Side-chain substitutions in a nanobody against a DUF1292 protein

A phenylalanine, set on a strand among aliphatic side chains, stood out in an otherwise largely acidic site on the target, a DUF1292 domain-containing protein from Mycoplasmatota. The binder was a nanobody (VHH) of 120 residues. All structures and binding effects described here were computed, and none was measured.

Target sequence: MNKNIINLDVVDRQLTTSDGEKLYVIFDIEENGEHYLVLTDYDAIIFAKEQDQNLIEVTDEGEIDILVDLTMEFAENNFVLDKDGKSDLMKKLIGNDQGENEA

Starting nanobody: QVQLQESGGGLVQPGGSLRLSCAASGFTLRKYAMNWVRQAPEKGLEWVSAIMAYLGDPYYKDSVKGRFTVSRDNAKNTLYLQMNSLKPEDAAQYYCAKSLQFYPGEFDYRGQGTQVTVSS

The two are predicted to dock like this:
């Protein structure tokens, strides 16, 4: 098998925001002493980093460029399942900004 | 289609308060960093405040910290700017601006703006 199959709907990947919404860790990475998390709510991708045991969204353009590249590489090497079990979630998240589907 | 409609501007005395609103349509406001920017007659566009997507961290220009508060109501798809202790130098046309996906410092849409006038 050339690609991993990843199910985001597991306890170890779930985070809850302060307003009660769930986010899921697609992957995380440590780089230059920072811990970055690439998150999703199944509709969008969020780049975050750990700061003093809290998460903040990444705002630095250089960090964002790296995370975009890593996210595209991850999507090329992994199948990530959407809520219906289809393996096209990453393609939808990265390439689709024309319409928003909300549950 | 993306639309942003600012309101709540007006004439206030120095030290007064205003609350600006920005009604968004055509996109889900929570999914993007949202910004307040302003333009005075003799200045270019000046960034004032932002609220980050999903996690919602607020950021402010130093000169407005402690006086201005950015917030949003996701159910109403509306961004707010509470402006207290207004000064003559705060007088400007205020715009809300939607950031690009991933890049909160880069904007793709702006509203028509609402005028804030501070008279002594």

Residues are numbered sequentially along each chain, not by an antibody scheme. Each step made one substitution in the template, meaning the best design so far, and was judged against it.

Step 1. Q101M, in CDR3, was predicted to make binding weaker. The glutamine had only grazed target I45, L93 and D97, yet with methionine the nanobody could not be placed reliably. Methionine has a similar length but no amide, so the polar tip may have mattered, though such light contacts did not establish this.

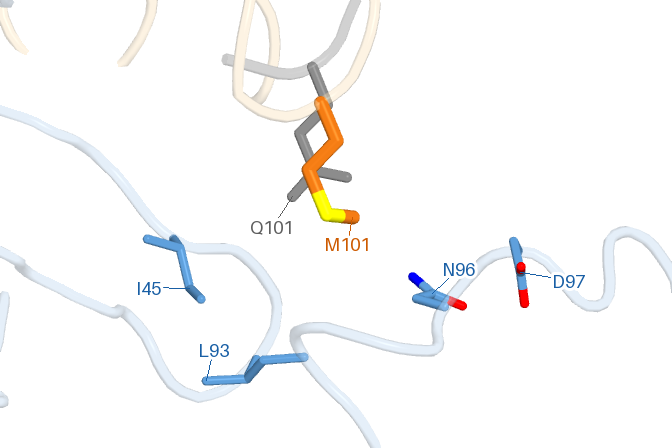
Q101M near target I45, L93, N96 and D97, with the old side chain in gray, the new one in orange and target residues in blue. Each close-up shows one of several predicted models, with close polar atoms joined by dashes; the text goes by what most predictions agree on, which may be fewer bonds.

Step 2. For A53G, in CDR2, the predicted outcome was essentially no change in affinity. Alanine and glycine both hydrogen-bonded to target E57 through the binder's backbone. Such a bond needs no side chain, which probably explained why the methyl group was dispensable. The template kept A53.

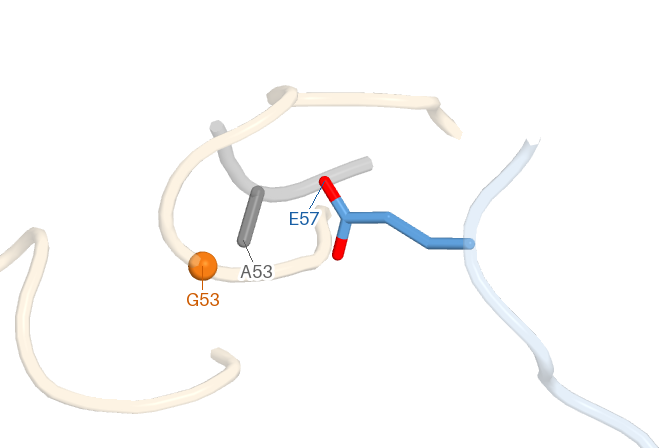
A53G beside target E57.

Step 3. G105Y, in CDR3, was expected to come out ahead of the template if tested. Glycine had made no lasting contact, and tyrosine only brushed target T59, too little to explain the gain. The larger residue may have steadied the loop, since glycine leaves a backbone unusually flexible. Y105 was carried forward.

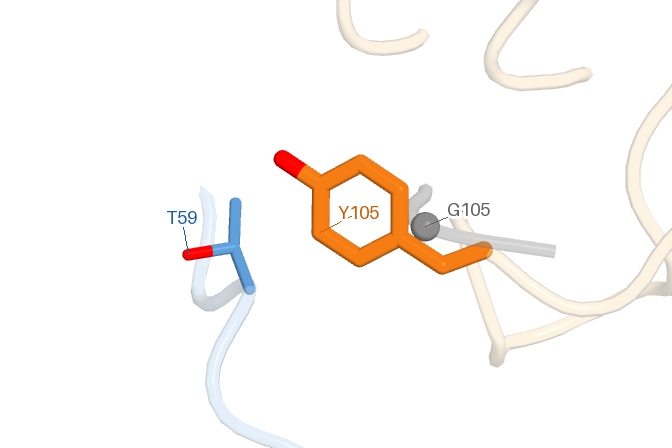
G105Y beside target T59.

Step 4. Y32R, in CDR1, made the modelled binding stronger. Tyrosine had no stable partner, whereas arginine hydrogen-bonded to the backbone of target N96. Binder Q101 also gained a hydrogen bond to the backbone of target I45. A long, positively charged donor plausibly suited this target loop, which offered backbone carbonyls and the acidic D97. R32 joined Y105 in the template.

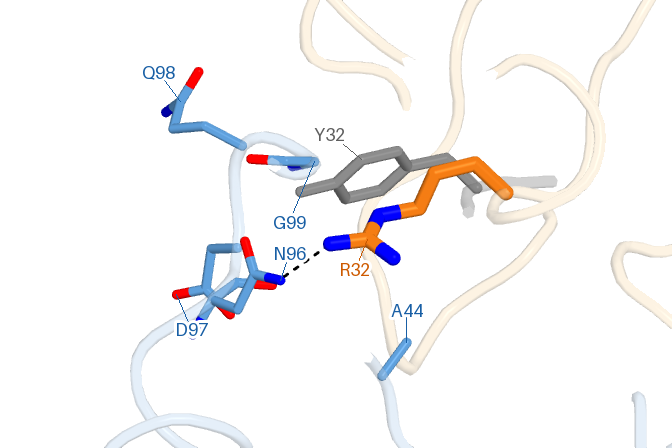
Y32R with target A44, N96, D97, Q98 and G99.

Step 5. For Y103D, in CDR3, the predicted outcome was a large loss of affinity. Tyrosine had lain against E61, I64 and V68 on a target helix and hydrogen-bonded to its D65. The aspartate variant gave no dependable model of the complex. It probably suffered both from losing the ring and from bringing a negative charge to an acidic surface. Y103 stayed.

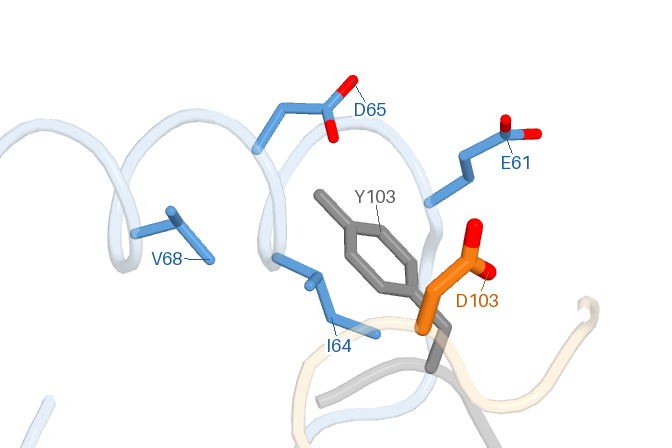
Y103D with target E61, I64, D65 and V68.

Step 6. Q101S was expected to fall behind the template. In this background the glutamine hydrogen-bonded to the backbone of target I45, L93 and N96. Serine instead bonded to the backbone of target D97 and Q98 and rested against Q98. Taken with the methionine result, this suggested that the position needed both reach and a polar tip, and the glutamine was retained.

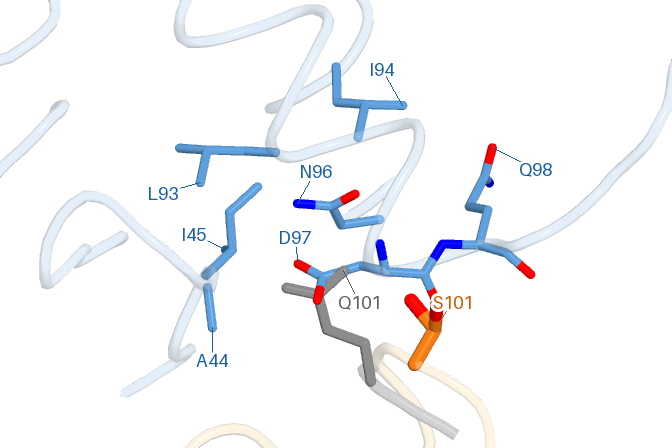
Q101S among target I45, L93, N96, D97 and Q98.

Step 7. R32H weakened the predicted binding. Histidine lost arginine's hydrogen bond to the backbone of target N96 and found no steady replacement, while binder Q101 lost its bond to target I45. Being shorter and mostly uncharged, histidine probably could not engage the loop as arginine had. The template kept R32.

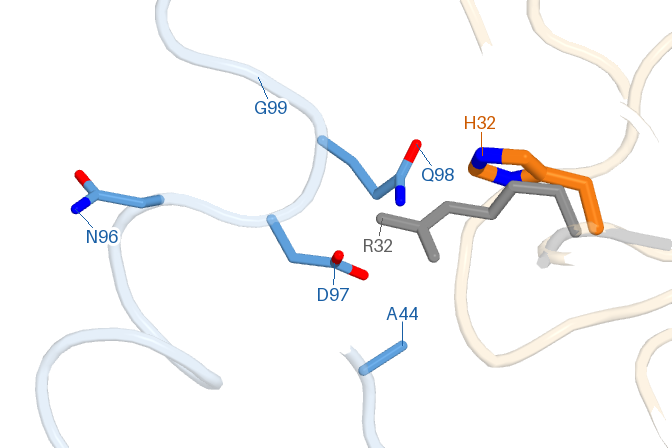
R32H near target A44 and the stretch from N96 to G99.

Step 8. For Y103R, the computed outcome was a large drop in affinity. Where tyrosine had covered target E61, I64 and V68 and bonded to D65, arginine yielded no trustworthy bound arrangement. A positive charge might seem suited to this acidic helix, but it apparently could not replace the fit of the aromatic ring. The substitution was discarded.

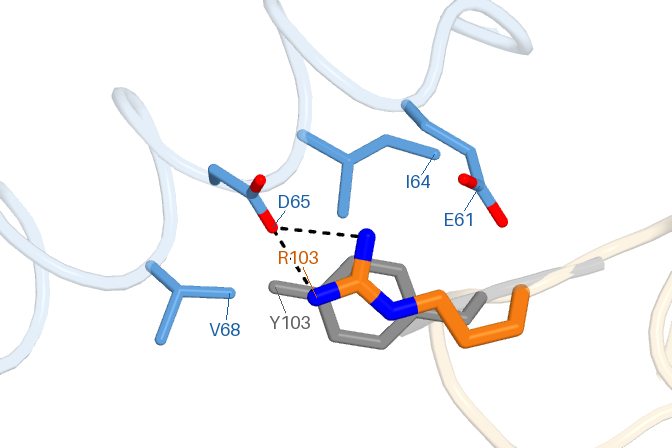
Y103R beside target E61, I64, D65 and V68.

Step 9. F102V, in CDR3, was expected to come out about level with the template. Phenylalanine had pressed against target I45, F47 and V68. Valine kept I45 and F47 and exchanged V68 for I64, while binder R32 lost its bond to target N96. This hydrophobic patch seemed to accept a smaller nonpolar side chain, but with no predicted gain, F102 remained.

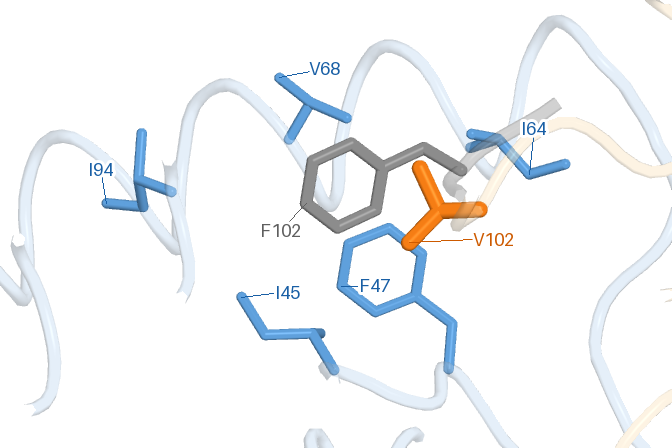
F102V among target I45, F47, I64, V68 and I94.

Step 10. R32E was predicted to make binding weaker. Glutamate held no steady contact, so the bond to the backbone of target N96 disappeared, as did the one from binder Q101 to target I45. A carboxylate cannot donate a hydrogen bond to a carbonyl, and nearby target D97 may also have repelled it. The template was unchanged.

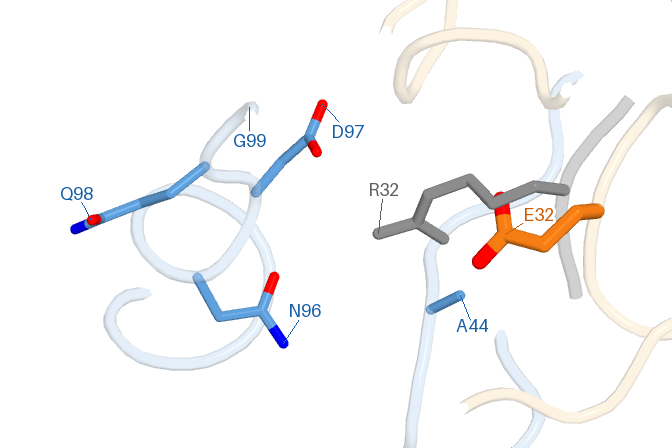
R32E with target A44, N96, D97, Q98 and G99.

Step 11. For K98L, at the base of CDR3, the predicted outcome was a large loss of affinity. Lysine had made only glancing contact with target Q98, yet the leucine variant had no reliable docking position. That contact did not explain so large an effect. The lysine's charge may have complemented target D97, or its side chain may have supported the shape of CDR3. K98 was kept.

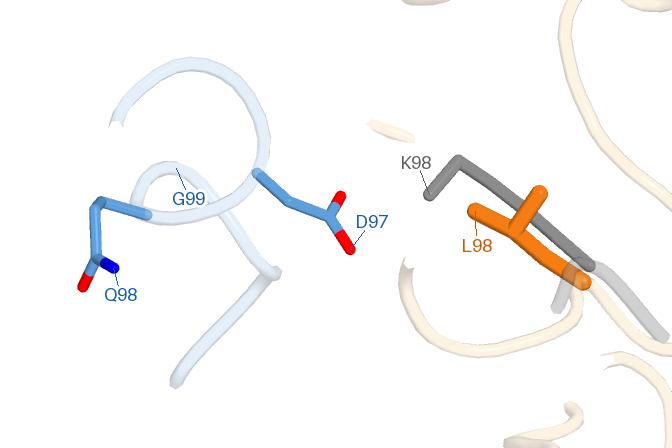
K98L near target D97, Q98 and G99.

Step 12. R32T was expected to trail the template. Threonine made no persistent contact, and again the bonds from binder position 32 to target N96 and from binder Q101 to target I45 were lost. Tyrosine, histidine, glutamate and threonine had all ranked below arginine, suggesting that polarity was insufficient without length and positive charge. R32 stayed.

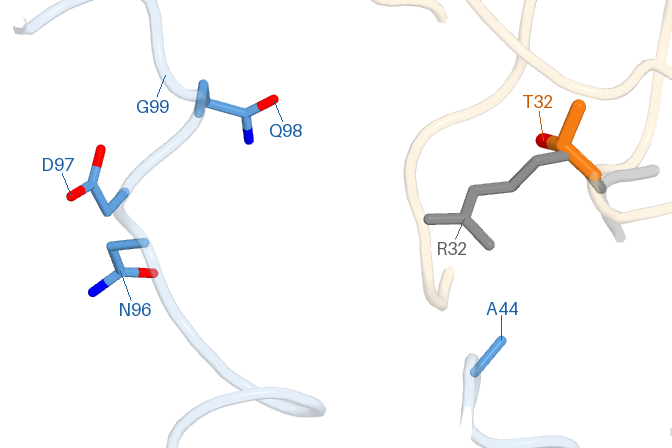
R32T beside target A44 and the stretch from N96 to G99.

Step 13. Y103H made the modelled binding much weaker. No convincing complex emerged to replace tyrosine's contacts with target E61, I64, D65 and V68. Histidine is aromatic, but smaller and more polar. Together with aspartate and arginine, it pointed to a need for tyrosine's broad ring, its hydroxyl or both, and Y103 was retained.

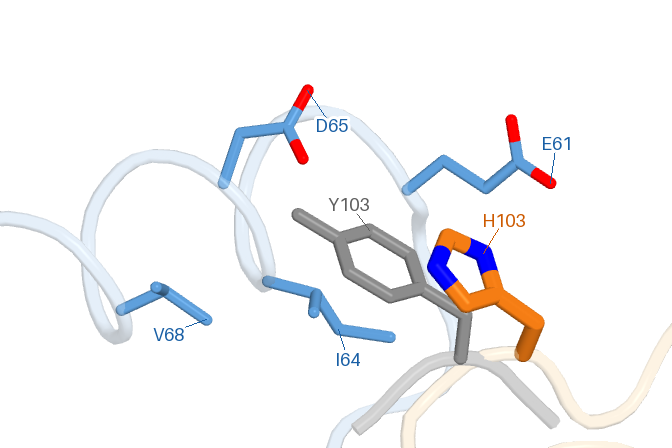
Y103H near target E61, I64, D65 and V68.

Step 14. For Y54P, in CDR2, the computed outcome was a loss of affinity. Tyrosine had rested on target D41, A44 and I46, with a hydrogen bond to D41 and a backbone bond to E57. Proline kept only the I46 contact, and the bonds from binder R32 to target N96 and binder Q101 to target I45 also went. Proline lacks a backbone NH and restricts the chain, so it may have distorted the loop as well as covering less surface. It was not adopted.

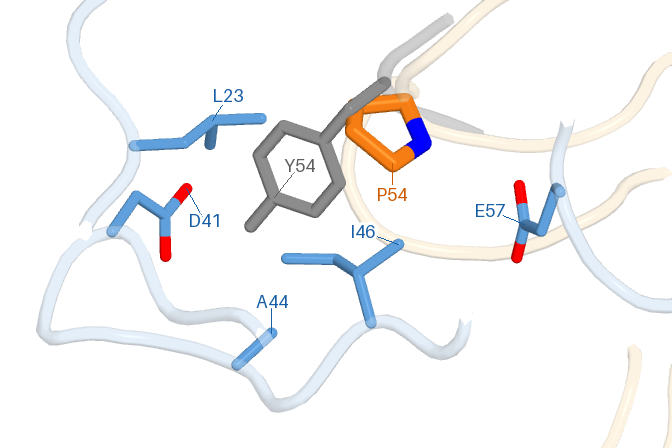
Y54P among target L23, D41, A44, I46 and E57.

Step 15. G56K, in CDR2, was expected to finish far behind the template. Glycine had only skimmed target E57, and with lysine the binding mode became uncertain. The contacts offered no clear cause. The turn may have needed backbone angles that favor glycine, or lacked room for a long side chain. G56 remained.

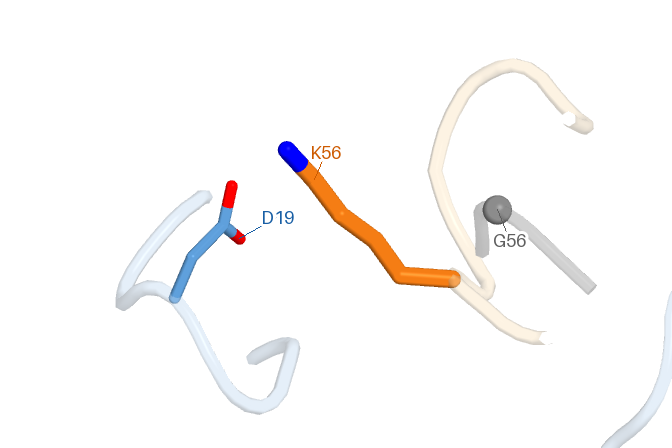
G56K near target D19.

Step 16. L55I, in CDR2, made the predicted binding no different to speak of. Both isomers lay against the target's L55, I56 and E57. The backbone bond from this position to target E57 was lost, while binder K31 gained contact with target E102 and binder K98 with target Q98. Similar nonpolar bulk seemed to serve about equally well, and the template kept leucine.

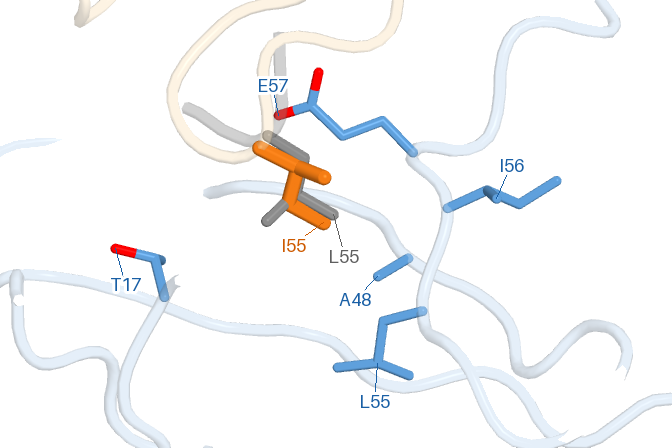
Binder L55I with the target's T17, A48, L55, I56 and E57.

Step 17. For Y54L, the predicted outcome was a large gain of affinity. Leucine preserved the contacts with target D41, A44 and I46 and the backbone bond to E57, giving up tyrosine's hydrogen bond to D41. Binder R30 now formed a salt bridge with that aspartate, binder K31 settled against target A44, and binder L55 reached target I46. In exchange, R30 no longer lay against target E21, and the bonds from binder R32 to target N96 and binder Q101 to target I45 were lost. Leucine probably fitted the patch more compactly than tyrosine and let its neighbors approach, without the backbone restriction of proline. L54 entered the template.

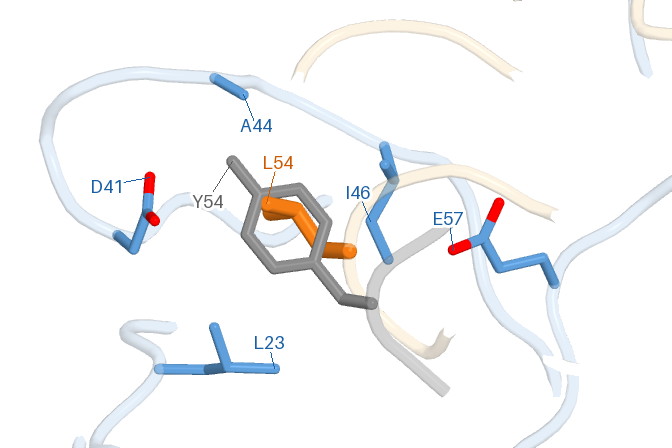
Y54L among target L23, D41, A44, I46 and E57.

The best design of the series carried Y32R, Y54L and G105Y. It was predicted to bind far better than the starting nanobody, and its interface was modelled with confidence.

Final nanobody: QVQLQESGGGLVQPGGSLRLSCAASGFTLRKRAMNWVRQAPEKGLEWVSAIMALLGDPYYKDSVKGRFTVSRDNAKNTLYLQMNSLKPEDAAQYYCAKSLQFYPYEFDYRGQGTQVTVSS

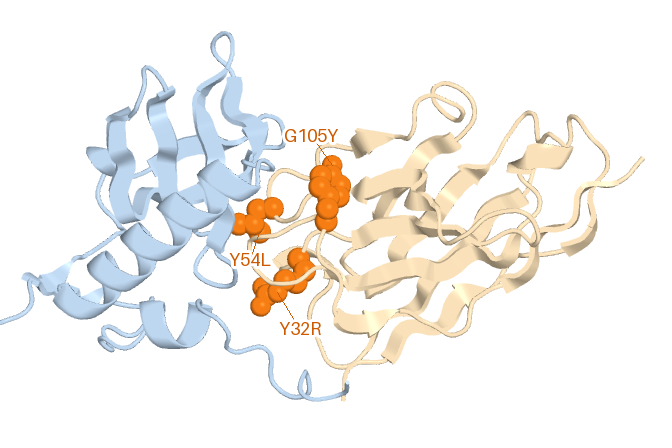
The whole final complex, with the target in pale blue, the binder in pale orange and the side chains that differ from the start as orange spheres.

Overall, the predictions favored a binder that covered this target's hydrophobic patches and met its acidic loops with positive charge. In CDR2, they favored leucine at 54 against target A44 and I46, leucine or isoleucine at 55 along the target strand from L55 to E57, and a backbone able to hydrogen-bond to E57. Position 53 accepted alanine or glycine. In CDR3, they favored phenylalanine or valine at 102 over target I45 and F47, tyrosine at 103 on the target helix, and glutamine at 101, which in the final model bonded to the backbone of target L93 and G95. Tyrosine was preferred to glycine at 105 despite making little contact.

Around this core, binder R32 and K98 both formed salt bridges with target D97 in the final model. Binder R30 paired with target E21 and D41, and binder K31 with target D43, although neither position was varied. The predictions weighed most heavily against a charged residue or histidine at 103, leucine in place of K98, and lysine in place of G56. They also disfavored proline at 54, methionine or serine at 101, and every alternative to arginine tried at 32.